# Designing a minibinder for the F subunit of a vacuolar ATPase

The target is the vacuolar H+-transporting two-sector ATPase F subunit from Methanoplanus.

Target sequence: MKTAVIGGREVAAGFALAGVSCTKVCTEIWEAKSALKEFAHRNDIGVILIENNYAEDMQKEIESLMQVRDSYPLIIAIPSYADKKW

Starting minibinder: EEEEEEEELEEEEEEAEEEEEEGEGERRRRALKMFIKLMKRFVKEYKKYPKRSGISKDDFMSALKALLRFFANRFGLDYDALERAARAIRKEIQ

Predicted starting complex, target first:
Amino acid sequence: MKTAVIGGREVAAGFALAGVSCTKVCTEIWEAKSALKEFAHRNDIGVILIENNYAEDMQKEIESLMQVRDSYPLIIAIPSYADKKW
Amino acid sequence: EEEEEEEELEEEEEEAEEEEEEGEGERRRRALKMFIKLMKRFVKEYKKYPKRSGISKDDFMSALKALLRFFANRFGLDYDALERAARAIRKEIQ
Repeated sequence: MKTAVIGGREVAAGFALAGVSCTKVCTEIWEAKSALKEFAHRNDIGVILIENNYAEDMQKEIESLMQVRDSYPLIIAIPSYADKKW
Repeated sequence: EEEEEEEELEEEEEEAEEEEEEGEGERRRRALKMFIKLMKRFVKEYKKYPKRSGISKDDFMSALKALLRFFANRFGLDYDALERAARAIRKEIQ
């Protein structure tokens, strides 16, 4: 199963360089919510990493997906240094 | 903040002082601590929902390798050191 990443341009590009093929560059929260729904409904994605500044604004969506699905995906917020330099 | 183009209006510049003192070694050490924290969060989430984590350990390790490569590439960390740390943390969930 694959790993997916949802985040801002630098986080998504960094994981693409690290070999993650399922990356989504977001600039607004609705883009992150759309990507989460898309990735969560795929059968080939087992782990979704979401930059924390987007994950904070969609915690209800994340919890709902994890409660409804039987086995996957595992959704994990990753730290963001957006307020700093990165 | 990016207070950014506020024109020469900055509220305060205290938040960057600690980073200015850091050399390359300190930045790498902080990045390593963040990697370890992420690894522990991965393990905690995996164990928190055992029946919901129908992903195999191979799939879990694949995600960890992506994190490993991200940190190695972004912060110039030693890939073998990161892999060793990830392996040690994974053994603790056994």

Every structure and binding effect here is a computed estimate, and none has been measured.

## 1. Does Glu1Val/Glu45Ala/Arg74Glu retain, exceed or fall short of the starting design's predicted binding?

It roughly retains it. Binder position 1 stays off the interface, and Ala45 keeps the target's Leu74 while losing Ile76. Binder position 74 trades packing on target Trp86 for a hydrogen bond to Tyr81, so gains and losses may cancel. The starting design remains the template, the best design so far, on which each candidate is built.

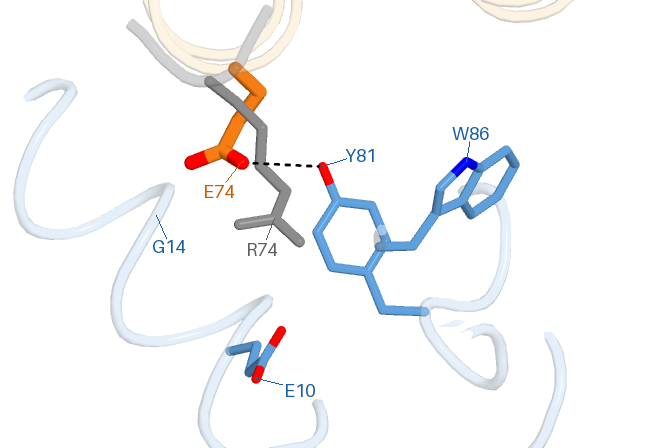
Binder mutation Arg74Glu with the old side chain in gray, the new one in orange, and target Glu10, Gly14, Tyr81 and Trp86 in blue. Each close-up shows one of several predicted models, with close polar atoms joined by dashes; only those that persist from model to model count as bonds in the text.

## 2. Does Leu67Ile/Arg74Glu disrupt association with the target?

No, predicted association is much stronger. Ile67 meets the same target residues as leucine, Phe15 and Leu49, while Glu74 leaves Trp86 and grazes Gly14. The binder shifts, bringing its Phe42, Tyr49 and Phe75 against target Leu74, Tyr72 and Tyr81, respectively.

Arg74Glu was also in the neutral first candidate, which hints that isoleucine's branched shape suits this hydrophobic patch, though neither mutation is tested alone. Both enter the template.

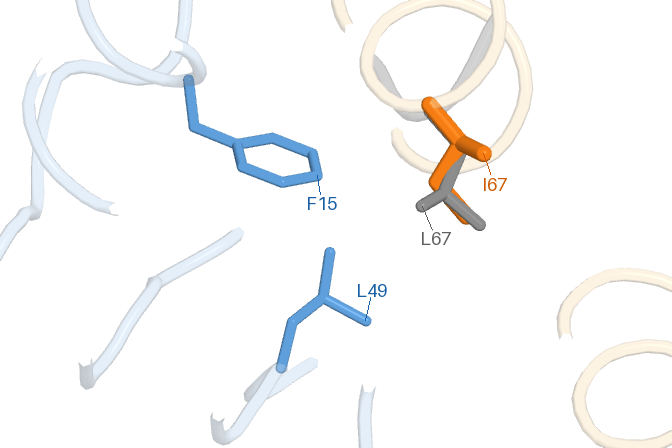
Leu67Ile beside target Phe15 and Leu49.

## 3. Does Pro50Gly reduce the binder's affinity?

No, it raises the predicted affinity. Gly50 only brushes target Leu74, but removing a rigid proline may let the end of the binder's second helix settle. Binder Tyr46 now packs on Leu74, Lys37 reaches Pro79, and Ser53 hydrogen-bonds to the backbone of Tyr72, although Phe42 and Tyr49 lose their recent gains. Gly50 is carried forward.

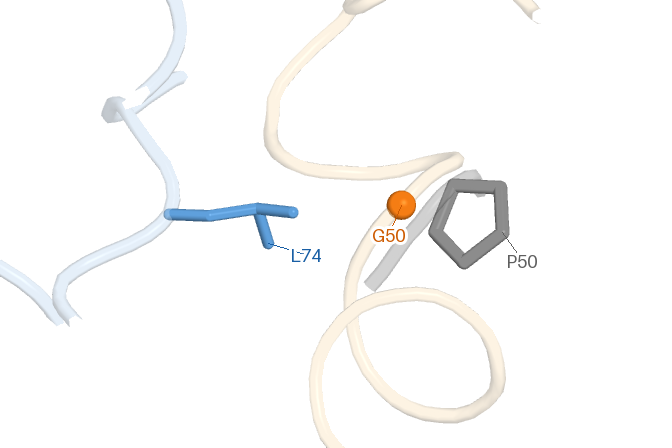
Pro50Gly near target Leu74.

## 4. Is Lys33Glu predicted to be the better binder?

No, it is predicted to be comparable. Neither side chain holds a lasting contact with the target, which probably explains why reversing the charge matters so little. Binder Lys37 slips off target Pro79 at no evident cost, and the template is unchanged.

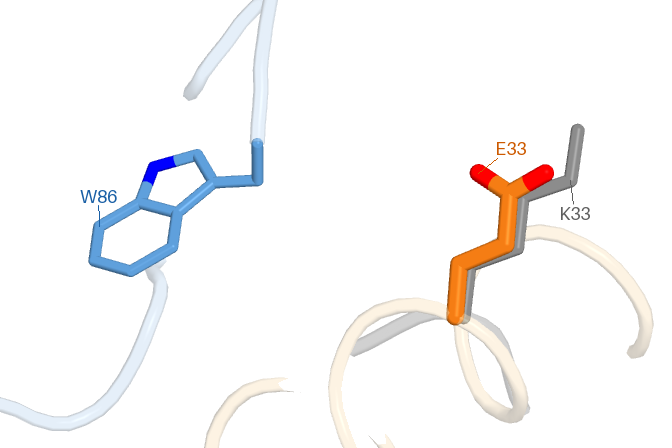
Lys33Glu with target Trp86.

## 5. If only improvements count, does Met34Ala/Phe75Ser qualify?

It doesn't; predicted binding goes down. Binder Met34 and Phe75 both rested on target Tyr81. Alanine only skims Pro79, Ser80 and Tyr81, and serine makes no stable contact. Shrinking both side chains probably strips hydrophobic cover from the Tyr81 ring, and a new hydrogen bond from binder Glu74 does not compensate.

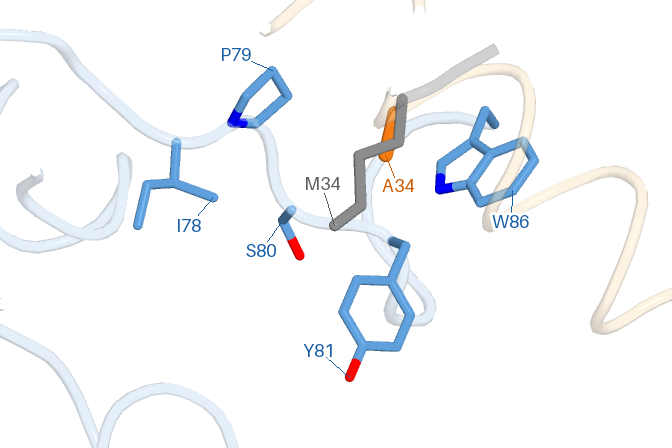
Met34Ala with target Ile78, Pro79, Ser80, Tyr81 and Trp86.

## 6. Does Lys33Met/Arg41Phe/Ile67Asn match, beat or trail the template?

It trails far behind in the prediction, with no reliable bound arrangement. Binder Arg41 had hydrogen-bonded to the backbone of target Ala77, which a phenylalanine side chain cannot do. Asn67 puts a polar amide where isoleucine met target Phe15 and Leu49. Either could be responsible, while position 33, which had no contact, is a less likely cause.

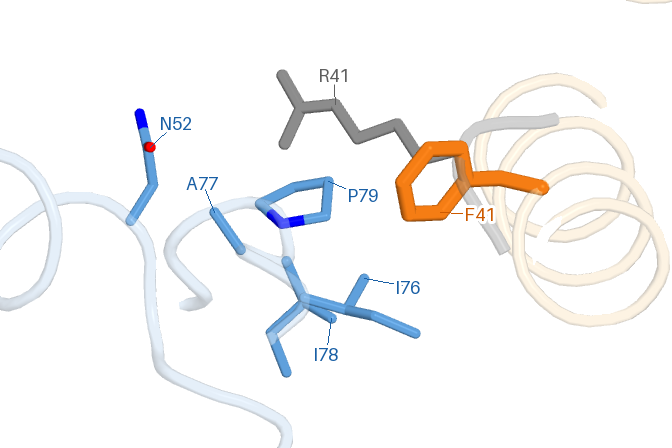
Arg41Phe with target Asn52, Ile76, Ala77, Ile78 and Pro79.

## 7. Does Arg27His/Ile67Leu interfere with association?

Yes, modelled association is much weaker. Binder position 27 moves from target Tyr81 to Lys84. Leu67 keeps Phe15 but loses Leu49, and binder Ser53 loses its hydrogen bond to Tyr72. This fits a preference for isoleucine at 67, though His27 may share the blame.

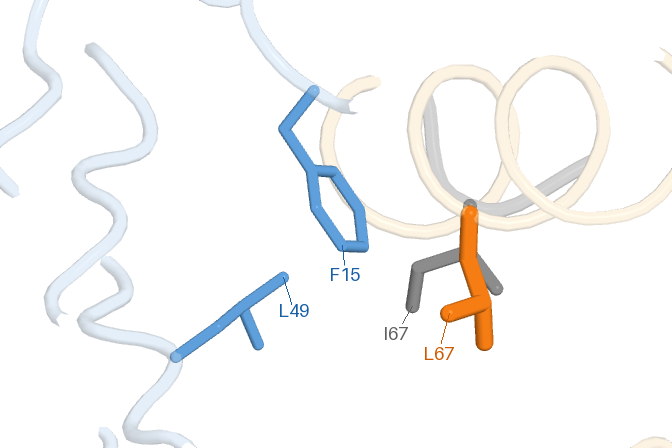
Ile67Leu beside target Phe15 and Leu49.

## 8. Does Ala31Leu/Phe70Ile lower affinity for the target?

Yes, predicted affinity drops sharply, and the binder cannot be placed with confidence. Its Ala31 had no regular contact, but Phe70 lay across target Val11, Gly14 and Phe15. Glycine leaves an open spot on a helix that a flat ring can cover, and isoleucine may cover it poorly. A contribution from Leu31 cannot be excluded.

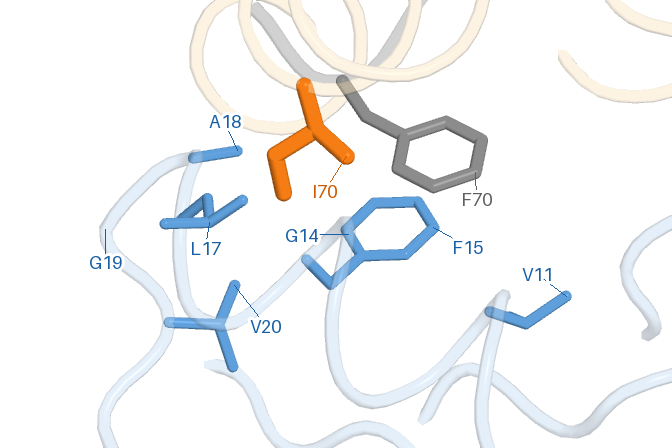
Phe70Ile, laid onto the template's pose, with target Val11, Gly14, Phe15 and Ala18 among the residues drawn.

## 9. Is Ile67Leu/Arg69Tyr expected to outperform the template?

No, it is expected to be far worse. Leu67 again loses target Leu49 and now hardly reaches Phe15. Tyr69 still packs on target Ala18 but lacks arginine's hydrogen bond to that residue's backbone. Both changes plausibly loosen the grip of the binder's third helix.

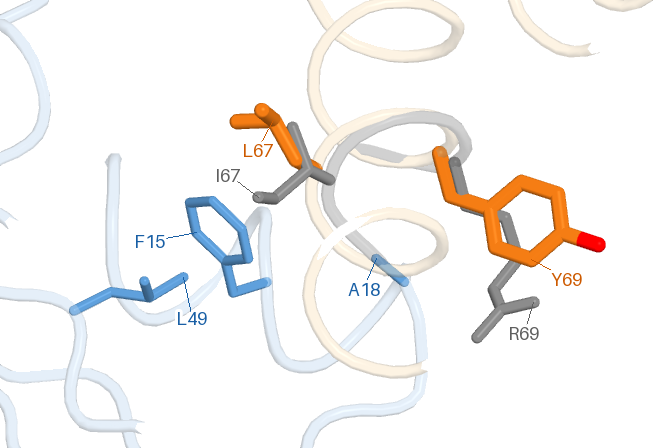
Ile67Leu/Arg69Tyr with target Phe15, Ala18 and Leu49.

## 10. Does Ala31Asp/Leu38Lys earn a place as an improvement?

It doesn't; predicted binding falls steeply, and no convincing complex emerges. Binder Leu38 sat against target Ile78 and Pro79, a nonpolar surface that offers little to lysine's charge. That is a plausible cause, but Asp31, although it replaces a residue outside the interface, could also unsettle the helix.

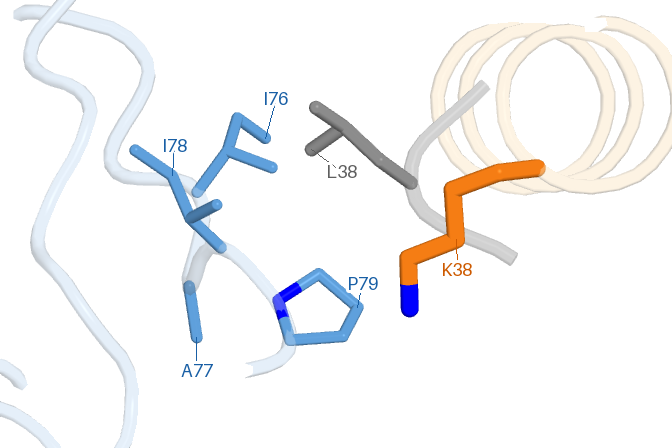
Leu38Lys, laid onto the template's pose, with target Ile76, Ala77, Ile78 and Pro79.

## 11. Does Phe35Gln keep, improve or weaken binding?

It greatly weakens predicted binding, although neither residue at binder position 35 makes a consistent target contact. The interface rearranges elsewhere, with binder Lys37, Ser53 and Phe70 losing contacts to target Pro79, Tyr72 and Val11, respectively. Phe35 may support the binder's own core, holding its helices in position.

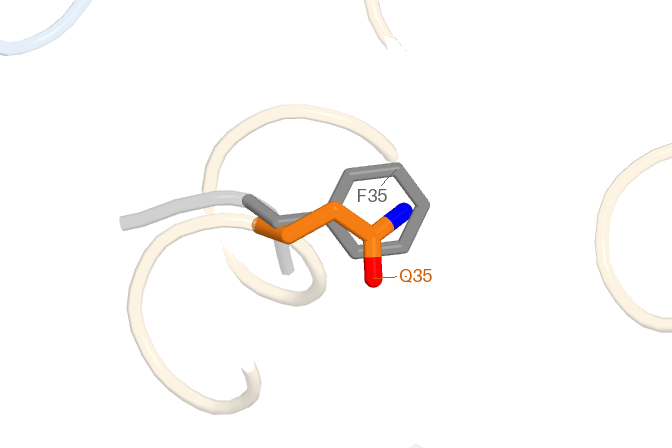
Phe35Gln, with no target residue close enough to draw.

## 12. Does Tyr46Met disrupt association?

Yes, predicted association is weaker. Binder Tyr46 packed against target Leu74, whereas methionine makes only glancing contact. Neighboring contacts reshuffle, and binder Phe42 loses target Val47. A broad, rigid ring seems to fill this space better than a flexible chain.

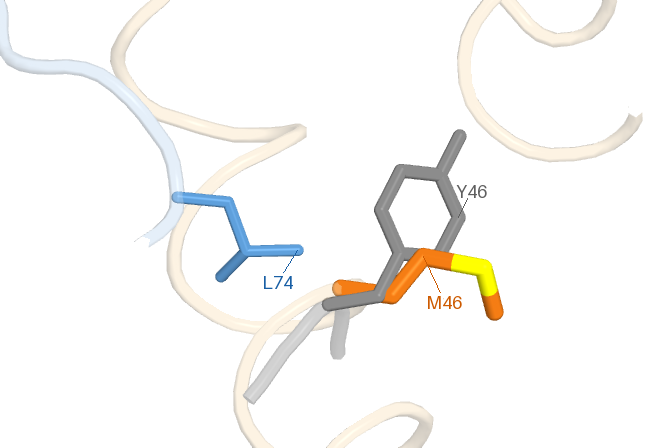
Tyr46Met beside target Leu74.

## 13. Does Arg41Lys/Glu45Trp/Ile67Leu cost the binder affinity?

Yes, the predicted loss is large, with no dependable binding pose. Lysine keeps the charge of binder Arg41 but may not reproduce its hydrogen bond to target Ala77. Tryptophan adds bulk where Glu45 met target Ile76, and Leu67 has already accompanied poor results. Their effects cannot be separated.

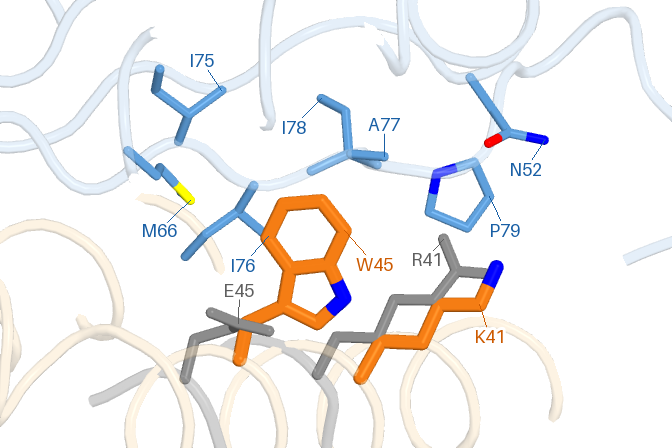
Arg41Lys/Glu45Trp with target Met66, Ile76, Ala77 and Pro79 among the residues drawn.

## 14. Is Ala31Tyr/Glu45Gln/Ser53Lys predicted to bind better?

Yes, far better. Binder Ser53 had hydrogen-bonded to the backbone of target Tyr72. Lys53 holds Tyr72 through its own backbone, hydrogen-bonds to the backbones of Leu65, Met66, Arg69 and Ser71, and packs on Met66, Ser71 and Pro73. A target helix ends here, and its exposed carbonyls should suit lysine's positive tip. Next door, binder Arg52 gains a salt bridge to Asp70.

Gln45 keeps the contact with target Ile76, and Tyr31 just reaches Asp83. Lys53 looks like the main contributor, but it is never tested alone. All three mutations join the template.

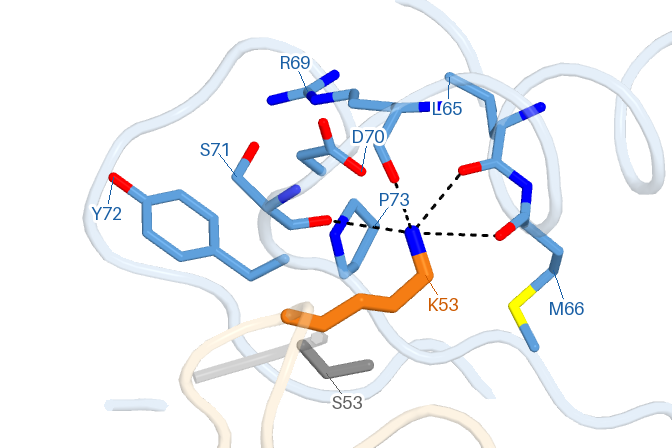
Ser53Lys with target Leu65, Met66, Arg69, Asp70, Ser71, Tyr72 and Pro73.

## 15. With room only for gains, does Arg27Gly/Arg28Ala qualify?

It doesn't; computed binding declines. Neither binder position holds a contact before or after, and the only loss is binder Glu74's touch on target Gly14. The contacts explain little here, though glycine could destabilize the helix.

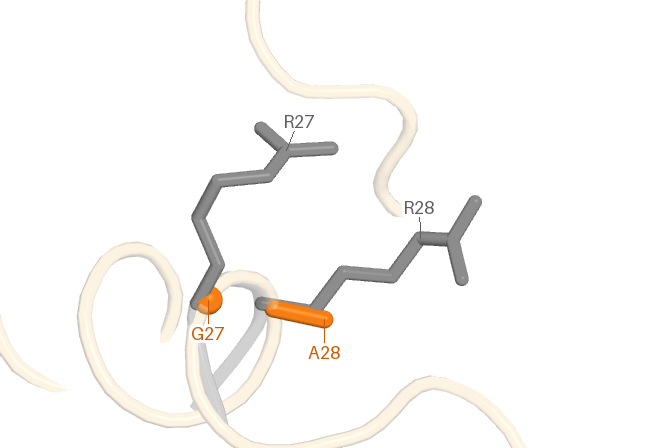
Arg27Gly/Arg28Ala, with no target residue close enough to draw.

## 16. On the current template, does Phe35Gln retain, exceed or fall short in binding?

It again falls far short in the prediction. Binder position 35 remains off the interface, yet Arg69 loses its hydrogen bond to target Ala18 and Glu74 leaves Gly14. Seeing this single mutation hurt two templates strengthens the case for a structural role.

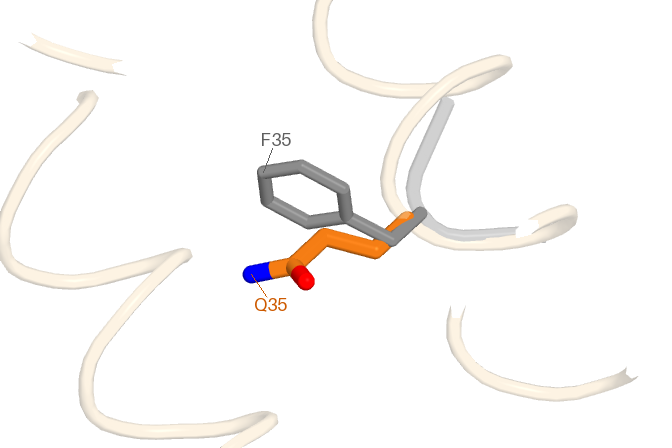
Phe35Gln on the current template, with no target residue close enough to draw.

## 17. Does Arg27Gly/Met34Asp/Phe35Gln disturb association?

Yes, modelled association is much poorer. Binder Met34 packed on target Asp83 and Trp86. Aspartate loses both, perhaps because it is shorter and shares Asp83's charge. Gly27 grazes Trp86 and Gln35 now meets Pro79, without rescuing the candidate. Phe35Gln causes a large drop alone, so the other mutations' share is unclear.

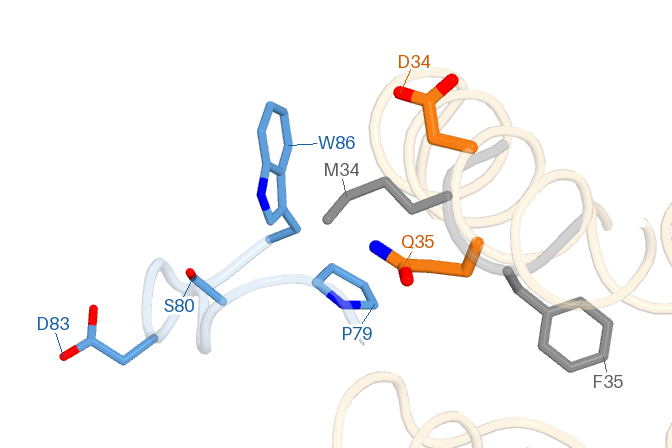
Met34Asp/Phe35Gln with target Pro79, Ser80, Asp83 and Trp86.

## What this target wants from a binder

The best design is candidate 14, predicted to bind far better than the start, with a confidently modelled interface. It carries Ala31Tyr/Glu45Gln/Pro50Gly/Ser53Lys/Leu67Ile/Arg74Glu.

Final sequence: EEEEEEEELEEEEEEAEEEEEEGEGERRRRYLKMFIKLMKRFVKQYKKYGKRKGISKDDFMSALKAILRFFANEFGLDYDALERAARAIRKEIQ

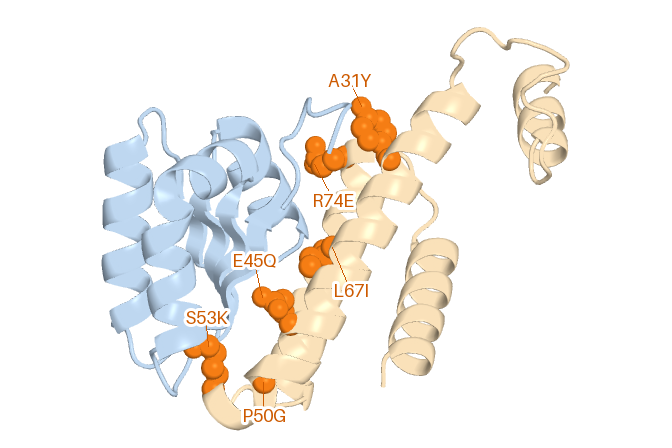
The final complex, with the target in pale blue, the binder in pale orange and the side chains that differ from the start as orange spheres.

The predictions favor a hydrophobic center. Binder Ile67 meets target Phe15 and Leu49, while the ring of Phe70 covers Val11, Gly14 and Phe15. Along the target's strands, binder Leu38 packs on Ile78, Phe42 on Val47, Leu74 and Ile76, and Tyr46 on Leu74. Binder Met34, Lys37 and Arg41 gather around target Trp86.

At the edges, they favor long, positive side chains that reach backbone carbonyls: binder Lys53 and Arg52 around target Met66, with Arg52 also pairing with Asp70, and Arg69 at target Ala18. Within the binder, they prefer glycine to proline at 50 and phenylalanine to glutamine at 35.

They disfavor methionine at binder position 46. On the less certain evidence of combined mutations, they also disfavor leucine or asparagine at 67, isoleucine at 70, lysine at 38, short side chains at 34, and replacing the arginines at 41 and 69.